# Mutating a minibinder against a Chlorobium response regulator

The binder covers a surface of a Chlorobium response regulator where helices meet loops, and where hydrophobic side chains lie among charged ones. The binder itself has 67 residues and three helices. All structures and binding effects described here come from computation, with no measurement behind them.

Target sequence: MTGNPMDCRKKTILVVDDEHDILAMLQRMLEREGYTVWASDNAEKAILIADVHKAHLNLLLTDVQMPGMNGIEMSAVILSESPALRCIYMSGHIPESIAPMGALKEGVNFIRKPFRVSALTEMVNHTLVTPDLPPPPPQ

Starting binder: NPLENFTPEFREALGRETEEQGFLPSREQIEELVRRFFEKFPNGPSREEIERFIREFIRAAWRRAAQ

Predicted complex (target, then binder):
């Protein structure tokens, strides 16, 4: 086994988006880039997937705006059981007054739709190769 | 209702073009694409017309996003 995880292993991404066509596009795009992708169209299924596969999951990629439990609430649940998991958030709309209190930084852990797949994969690669302390739960 | 005419063939072509061009649209862009497509092709377009329309729409959206 080589000592560099990026050289020999696919990284695994859980992608969550309630818009089925967007979810299918994201899955195909990320798989084409070499990632292993698990997809969920709702927060409740995503929480189950993350719990069952926590030892293998490297990144949560989720839309912010979903009916019922939104992506911020969902990620807080997942991170409570997997505090080292890294997260990237997506949104088609960023209301000026609804952005979570300091948790989202565009280009770092947040990307606005529409976007190029290259911009997303650059953000994912940077996130996964940068060692860091586990992020705190959203406040 | 334009969304009632979002056929499997249209959905598949959209998926291929977005993947090939490496561009993820917003939901609003997909809704506009479907609306404009239905307005232009009310009477059952060919597969080639579907693909060309989607390709051109996605290319235009890409150029606007690059600015």

Mutations are always in the binder, and each variant is made from, and compared with, the best design so far.

## Arg11Tyr + Arg16Lys + Ser26Gln + Arg27Ile

Problem: Binder Arg11 forms a salt bridge with target Asp21, Ser26 touches target Lys113, and Arg16 and Arg27 graze the target. How would you describe the impact of these mutations on binding?

Solution: Strongly negative, the prediction says, with no reliable binding pose. Losing the Arg11 charge pair may contribute, but no mutation can be singled out.

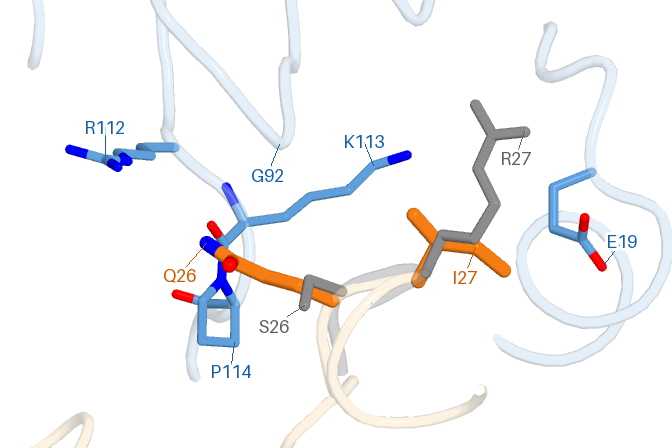
Arg27Ile and Ser26Gln near target Glu19 and Lys113, laid onto the earlier pose, with old side chains gray, new ones orange and target residues blue. Each close-up shows one of several predicted models, with close polar atoms joined by dashes; some don't hold up in repeat predictions, and the text doesn't count them.

## Phe6Leu + Arg11Met + Ser26Asp + Arg27Gly

Problem: Binder Phe6 has no steady contact, while Arg11, Ser26 and Arg27 reach target Asp21, Lys113 and, faintly, Glu19. May I ask whether this set is bad news for binding?

Solution: Yes, very bad news in the model, which cannot place the binder reliably. Methionine cannot form the salt bridge, and glycine may loosen the binder's second helix.

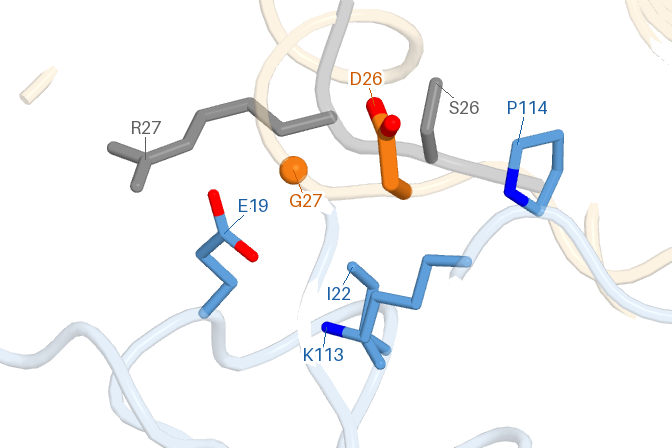
Ser26Asp and Arg27Gly near target Glu19 and Lys113.

## Phe6Pro + Arg11Gln + Glu19Lys + Leu24Met

Problem: Besides Phe6 and Arg11, this changes binder Glu19, paired with target Arg28 and Arg32, and loop residue Leu24, nestled among target Ile22, Met25, Leu26, Met29, Lys113 and Phe115. Is binding up, down or flat?

Solution: Predicted far down, without a trustworthy pose. Lysine facing arginines replaces attraction with repulsion, one plausible cause.

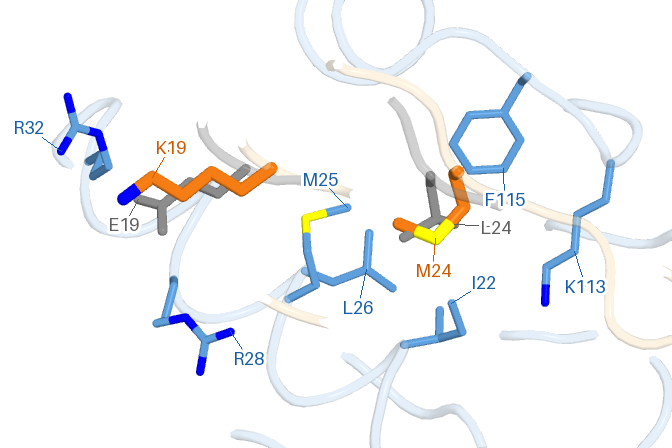
Leu24Met and Glu19Lys with target Met25, Arg28, Arg32 and Phe115.

## Ala13Leu

Problem: Binder Ala13, in the first helix, has no steady target contact. How does leucine here affect binding?

Solution: Negatively, by prediction. Leucine makes no steady contact either, so the contacts leave the loss unexplained.

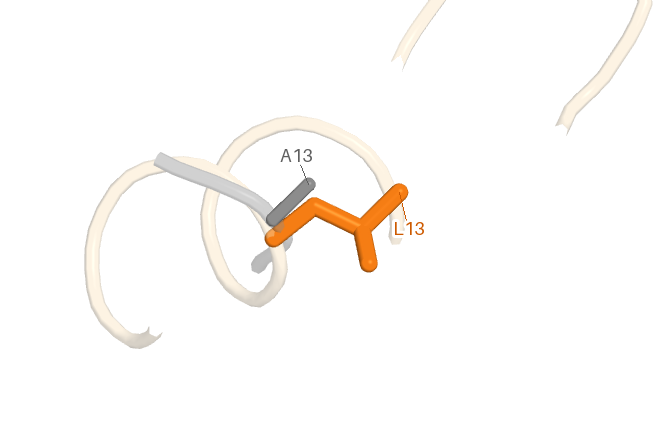
Ala13Leu, with no target residue close enough to draw.

## Leu14Thr + Phe23Asp + Leu24Phe + Gln29Arg

Problem: Binder Leu14 rests on target Met25, Phe23 and Gln29 on target Pro114, and Leu24 in the hydrophobic patch. Are these replacements bad news?

Solution: Yes, predicted binding is far worse and the pose uncertain. Aspartate puts charge against a nonpolar proline, and phenylalanine may overfill the space leucine occupies.

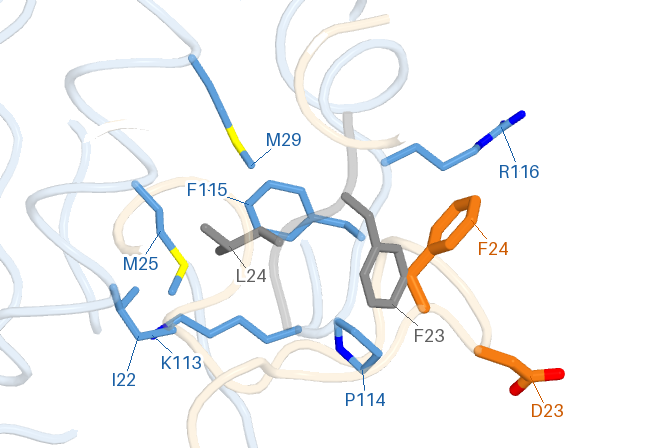
Leu24Phe and Phe23Asp near target Met25, Pro114 and Phe115, laid onto the earlier pose.

## Arg11Ala + Gly22Trp + Phe23Tyr + Ile30Ser

Problem: Binder Gly22 makes a backbone hydrogen bond with target Val117, and Ile30 touches target Ile22. With these changed alongside Arg11 and Phe23, is binding up, down or flat?

Solution: Sharply down in the prediction, with no dependable pose. Tryptophan may crowd the backbone pairing, while serine offers little hydrophobic surface.

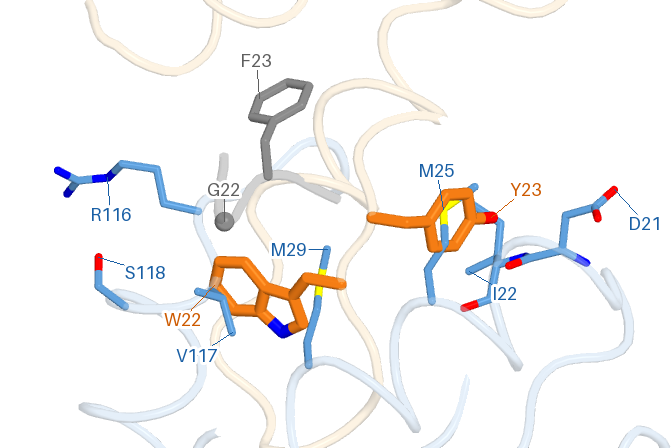
Gly22Trp and Phe23Tyr near target Arg116 and Val117, laid onto the earlier pose.

## Phe6Tyr + Arg11Met + Thr18Leu + Pro25Met

Problem: Binder Thr18 and Pro25 both lean on target Met25. What is the impact of enlarging them while also replacing Phe6 and Arg11?

Solution: Very negative, the model suggests, and no convincing complex forms. Larger side chains may crowd target Met25, and losing proline may slacken the binder's loop.

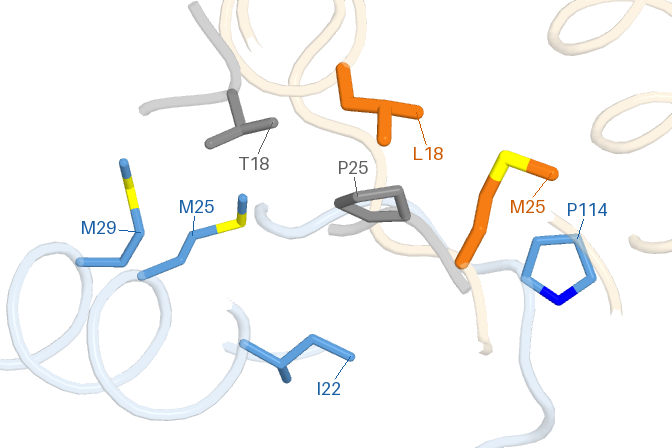
Pro25Met and Thr18Leu near target Ile22, Met25 and Met29.

## Gly15Val

Problem: Binder Gly15, in the first helix, only brushes target Arg28. Would valine be bad news for binding?

Solution: No, it is predicted to be good news, and this becomes the best design so far. Val15 settles against target Ala24, Met25 and Arg28, probably filling a gap that glycine leaves open.

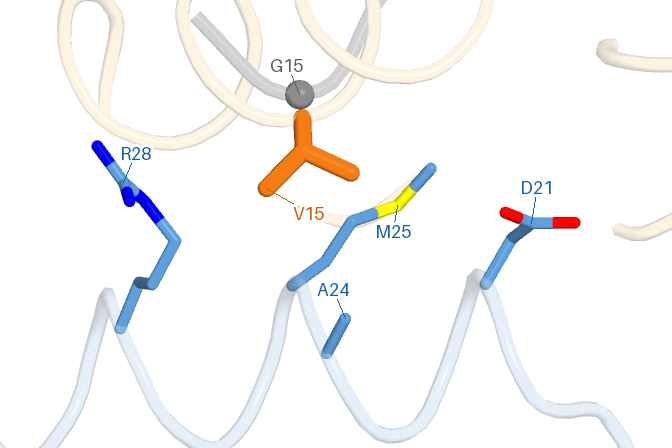
Gly15Val with target Asp21, Ala24, Met25 and Arg28.

## Ala65Trp

Problem: Binder Ala65, late in the third helix, grazes target Arg116. Up, down or flat with tryptophan?

Solution: Far down, as computed. Trp65 meets target Pro114, and binder Arg27 gains a salt bridge with target Asp18. That distant change suggests the bulky ring shifts the binder into a poorer position.

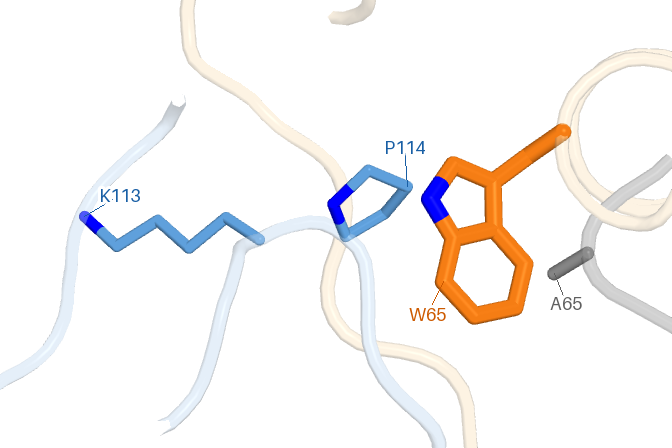
Ala65Trp near target Lys113 and Pro114, with the old binder laid onto the new pose.

## Leu14Met + Glu19Tyr + Phe23Tyr + Gln29Gly

Problem: Binder Leu14 touches target Met25, Glu19 pairs with target Arg28 and Arg32, and Phe23 and Gln29 share target Pro114. How would you describe this variant's effect?

Solution: Strongly negative in the model, which finds no secure pose. Tyrosine cannot replace the glutamate's charge, though the other mutations may matter too.

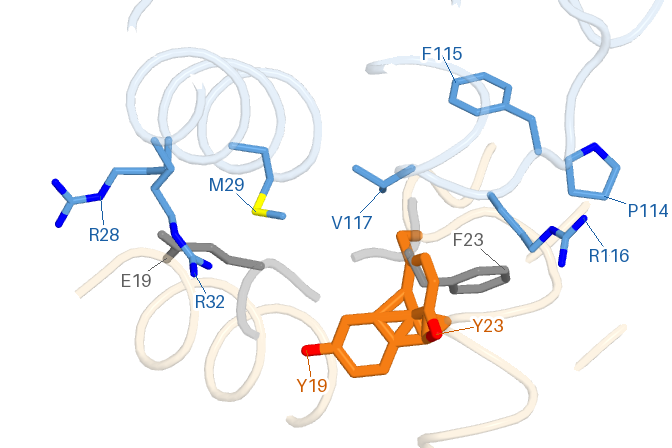
Phe23Tyr and Glu19Tyr near target Arg28, Arg32 and Pro114.

## Leu3Val + Glu20Gln + Phe23Tyr + Ala65Ile

Problem: Binder Leu3 touches target Asp21, Glu20 pairs with target Arg32, Phe23 covers target Pro114 and Phe115, and Ala65 skims target Arg116. Is changing them bad news?

Solution: Yes, a large loss is predicted. Val3 and Gln20 have no steady contacts, Tyr23 keeps only Pro114, and Ile65 reaches Pro114 and Phe115. Binder Arg27 again pairs with target Asp18, hinting at a shift like that with Ala65Trp.

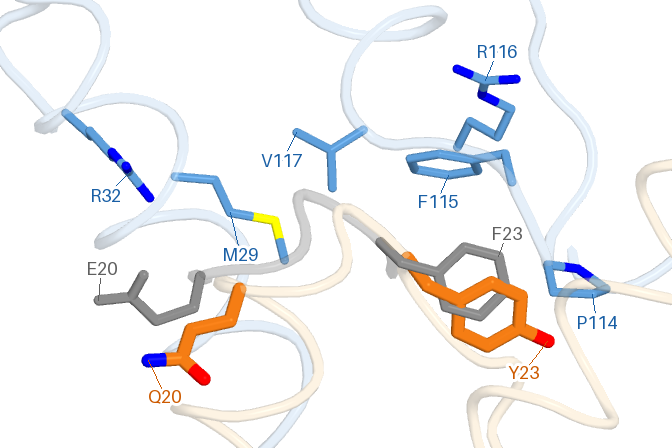
Phe23Tyr and Glu20Gln near target Arg32, Pro114 and Phe115.

## Ala66Lys

Problem: Binder Ala66 makes glancing contact with target Arg116. Does lysine send binding up, down or flat?

Solution: Far down, by prediction, leaving no reliable pose. Repulsion between lysine and the target's arginine is a possible reason.

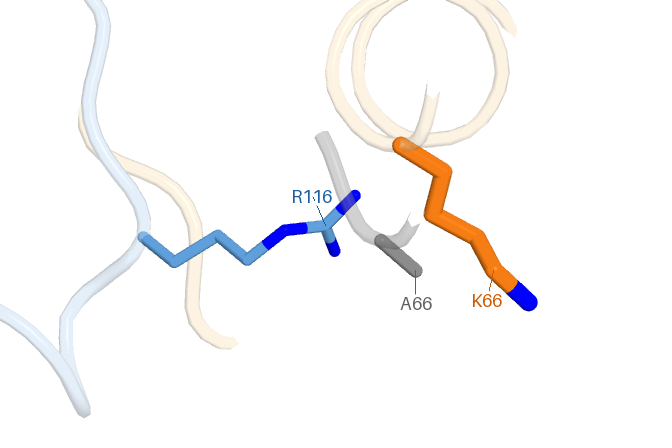
Ala66Lys beside target Arg116.

## Glu19Asp + Phe23Tyr + Leu24Met + Ser26His

Problem: Binder Glu19 pairs with target Arg28 and Arg32, Leu24 fills the hydrophobic patch, and Phe23 and Ser26 touch target Pro114. What impact do these mutations have?

Solution: A very negative one is expected, and the pose is uncertain. Aspartate keeps the charge, so suspicion falls more on the loop mutations, which may spoil a close fit.

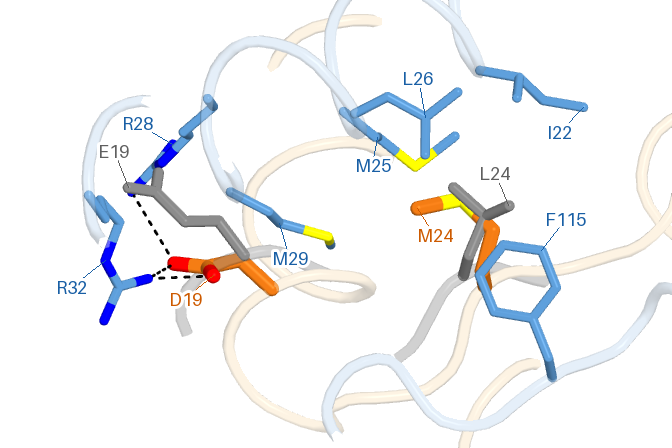
Leu24Met and Glu19Asp with target Met25, Arg28, Arg32 and Phe115.

## Thr18Ala + Glu19Asp + Gln21Leu + Trp62Ala

Problem: Binder Thr18 rests on target Met25, Glu19 pairs with target Arg28 and Arg32, Gln21 has no steady contact, and Trp62 lies against target Arg116. Might this set be bad news?

Solution: No, the model calls it good news, making it the best design so far. Ala18 still touches Met25, and Asp19 keeps both salt bridges while reaching target Met29. Leu21 and Ala62 only skim Arg116, which binder Phe23 now contacts. Smaller side chains may allow closer seating, but no single mutation can take the credit.

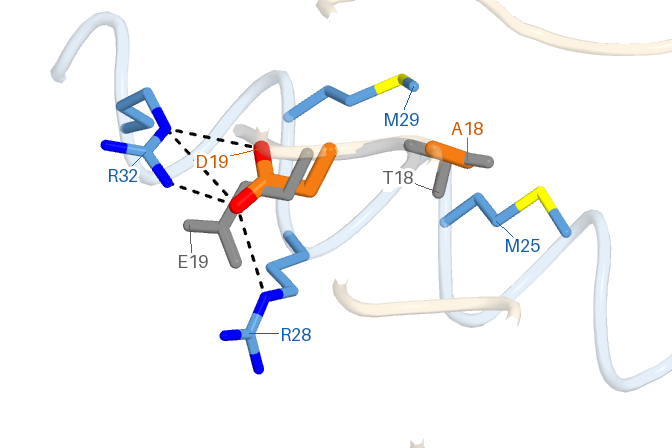
Glu19Asp and Thr18Ala with target Met25, Arg28, Met29 and Arg32.

## Glu56Asp

Problem: Binder Glu56, in the third helix, has no steady target contact. Up, down or flat with aspartate?

Solution: Predicted about flat, so the mutation is not kept. Asp56 also stays off the target and preserves the charge. Binder Ser26 loses contact with target Pro114 at little apparent cost.

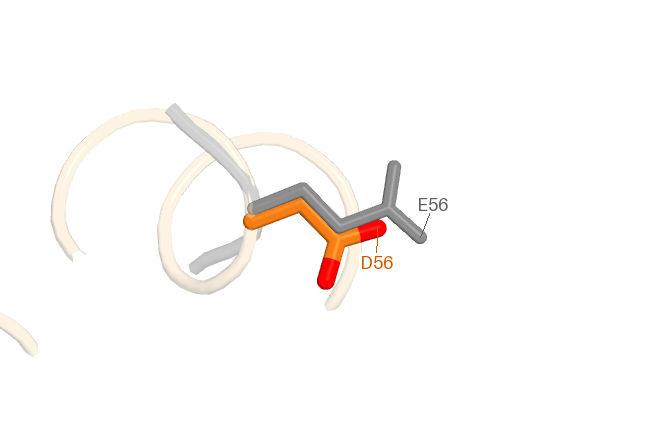
Glu56Asp, with no target residue close enough to draw.

## Arg11Glu + Leu14Ala + Leu24His + Ser26Ala

Problem: Binder Arg11 now only grazes target Asp21, Leu14 touches target Met25, Leu24 fills the hydrophobic patch, and Ser26 meets target Lys113 and Pro114. How does replacing them affect binding?

Solution: Very negatively in the prediction, with no credible pose. Polar histidine probably suits the patch poorly, and glutamate may repel Asp21.

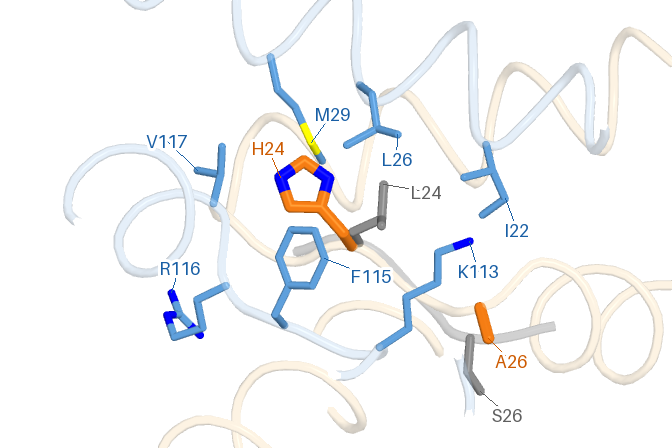
Leu24His and Ser26Ala near target Leu26, Lys113 and Phe115, laid onto the earlier pose.

## Arg27Tyr

Problem: Binder Arg27 now forms a salt bridge with target Glu19. Is tyrosine bad news here?

Solution: No, neither good nor bad by prediction, and arginine stays. Tyr27 still lies against target Glu19, suggesting that the salt bridge adds little or that the ring compensates.

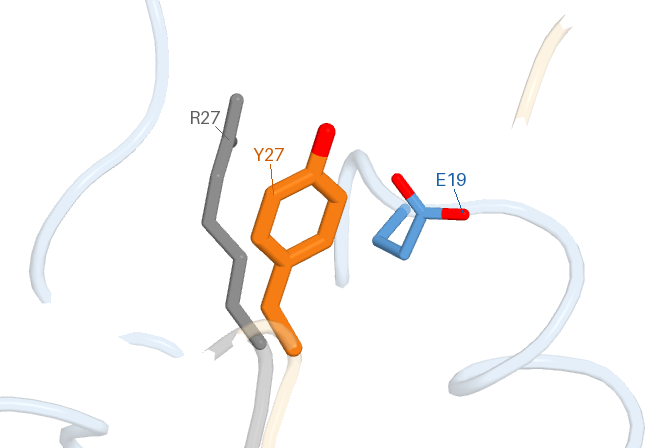
Arg27Tyr beside target Glu19.

## Gly22Ala

Problem: Binder Gly22 hydrogen-bonds through its backbone to target Val117. Up, down or flat with alanine?

Solution: Roughly flat, as modelled, so glycine stays. Ala22 keeps the bond and touches Val117, while binder Asp19 loses contact with target Met29. There seems to be room for a methyl group, but no net benefit.

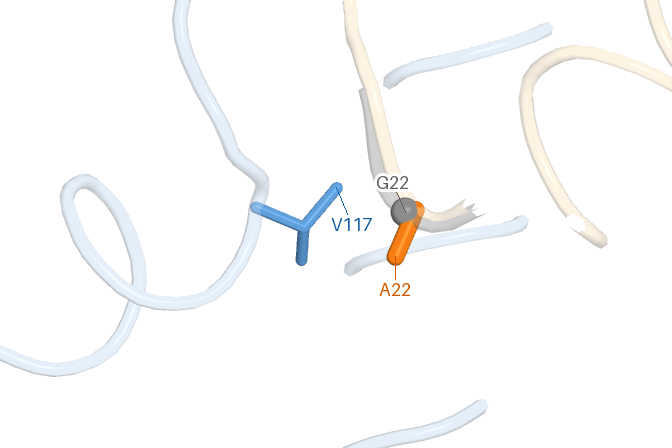
Gly22Ala beside target Val117.

## What this target wants from a binder

The best design overall carries Gly15Val + Thr18Ala + Glu19Asp + Gln21Leu + Trp62Ala. It is predicted to bind far better than the starting design, and its modelled interface is confident.

Final binder: NPLENFTPEFREALVREADELGFLPSREQIEELVRRFFEKFPNGPSREEIERFIREFIRAAARRAAQ

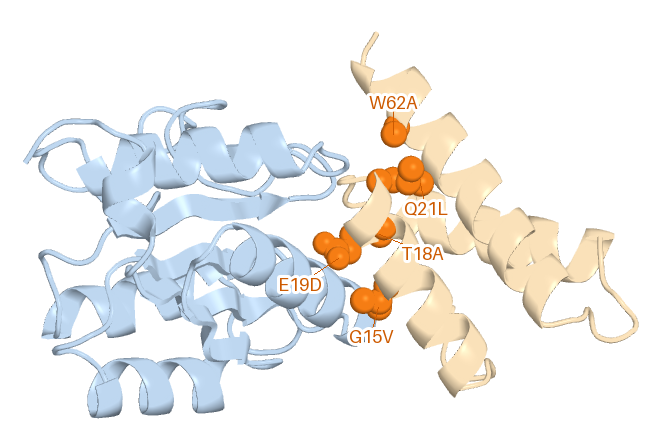
The final complex, with the target pale blue, the binder pale orange and side chains that differ from the start as orange spheres.

The predictions favor a binder loop with Leu24 in the target's hydrophobic patch and Phe23 across target Pro114, Phe115 and Arg116. Backbone hydrogen bonds join binder Leu24 to target Phe115, and a small binder residue at 22, glycine or alanine, to target Val117. Every variant replacing Phe23 or Leu24 fares far worse, although neither is ever changed alone.

Around target Met25, they favor compact nonpolar side chains: binder Leu14, Val15, Ala18 and Pro25, with Val15 the one gain shown in isolation. Binder Ile30 covers target Ile22, while Ser26 and Gln29 meet the target loop around Pro114. An acidic residue at binder position 19 suits target Arg28 and Arg32, whereas position 27 accepts arginine or tyrosine.

The predictions argue against bulk at binder position 65, lysine at 66 and leucine at 13. They also suggest caution with several simultaneous changes in the central loop, and show that added contacts need not improve predicted binding.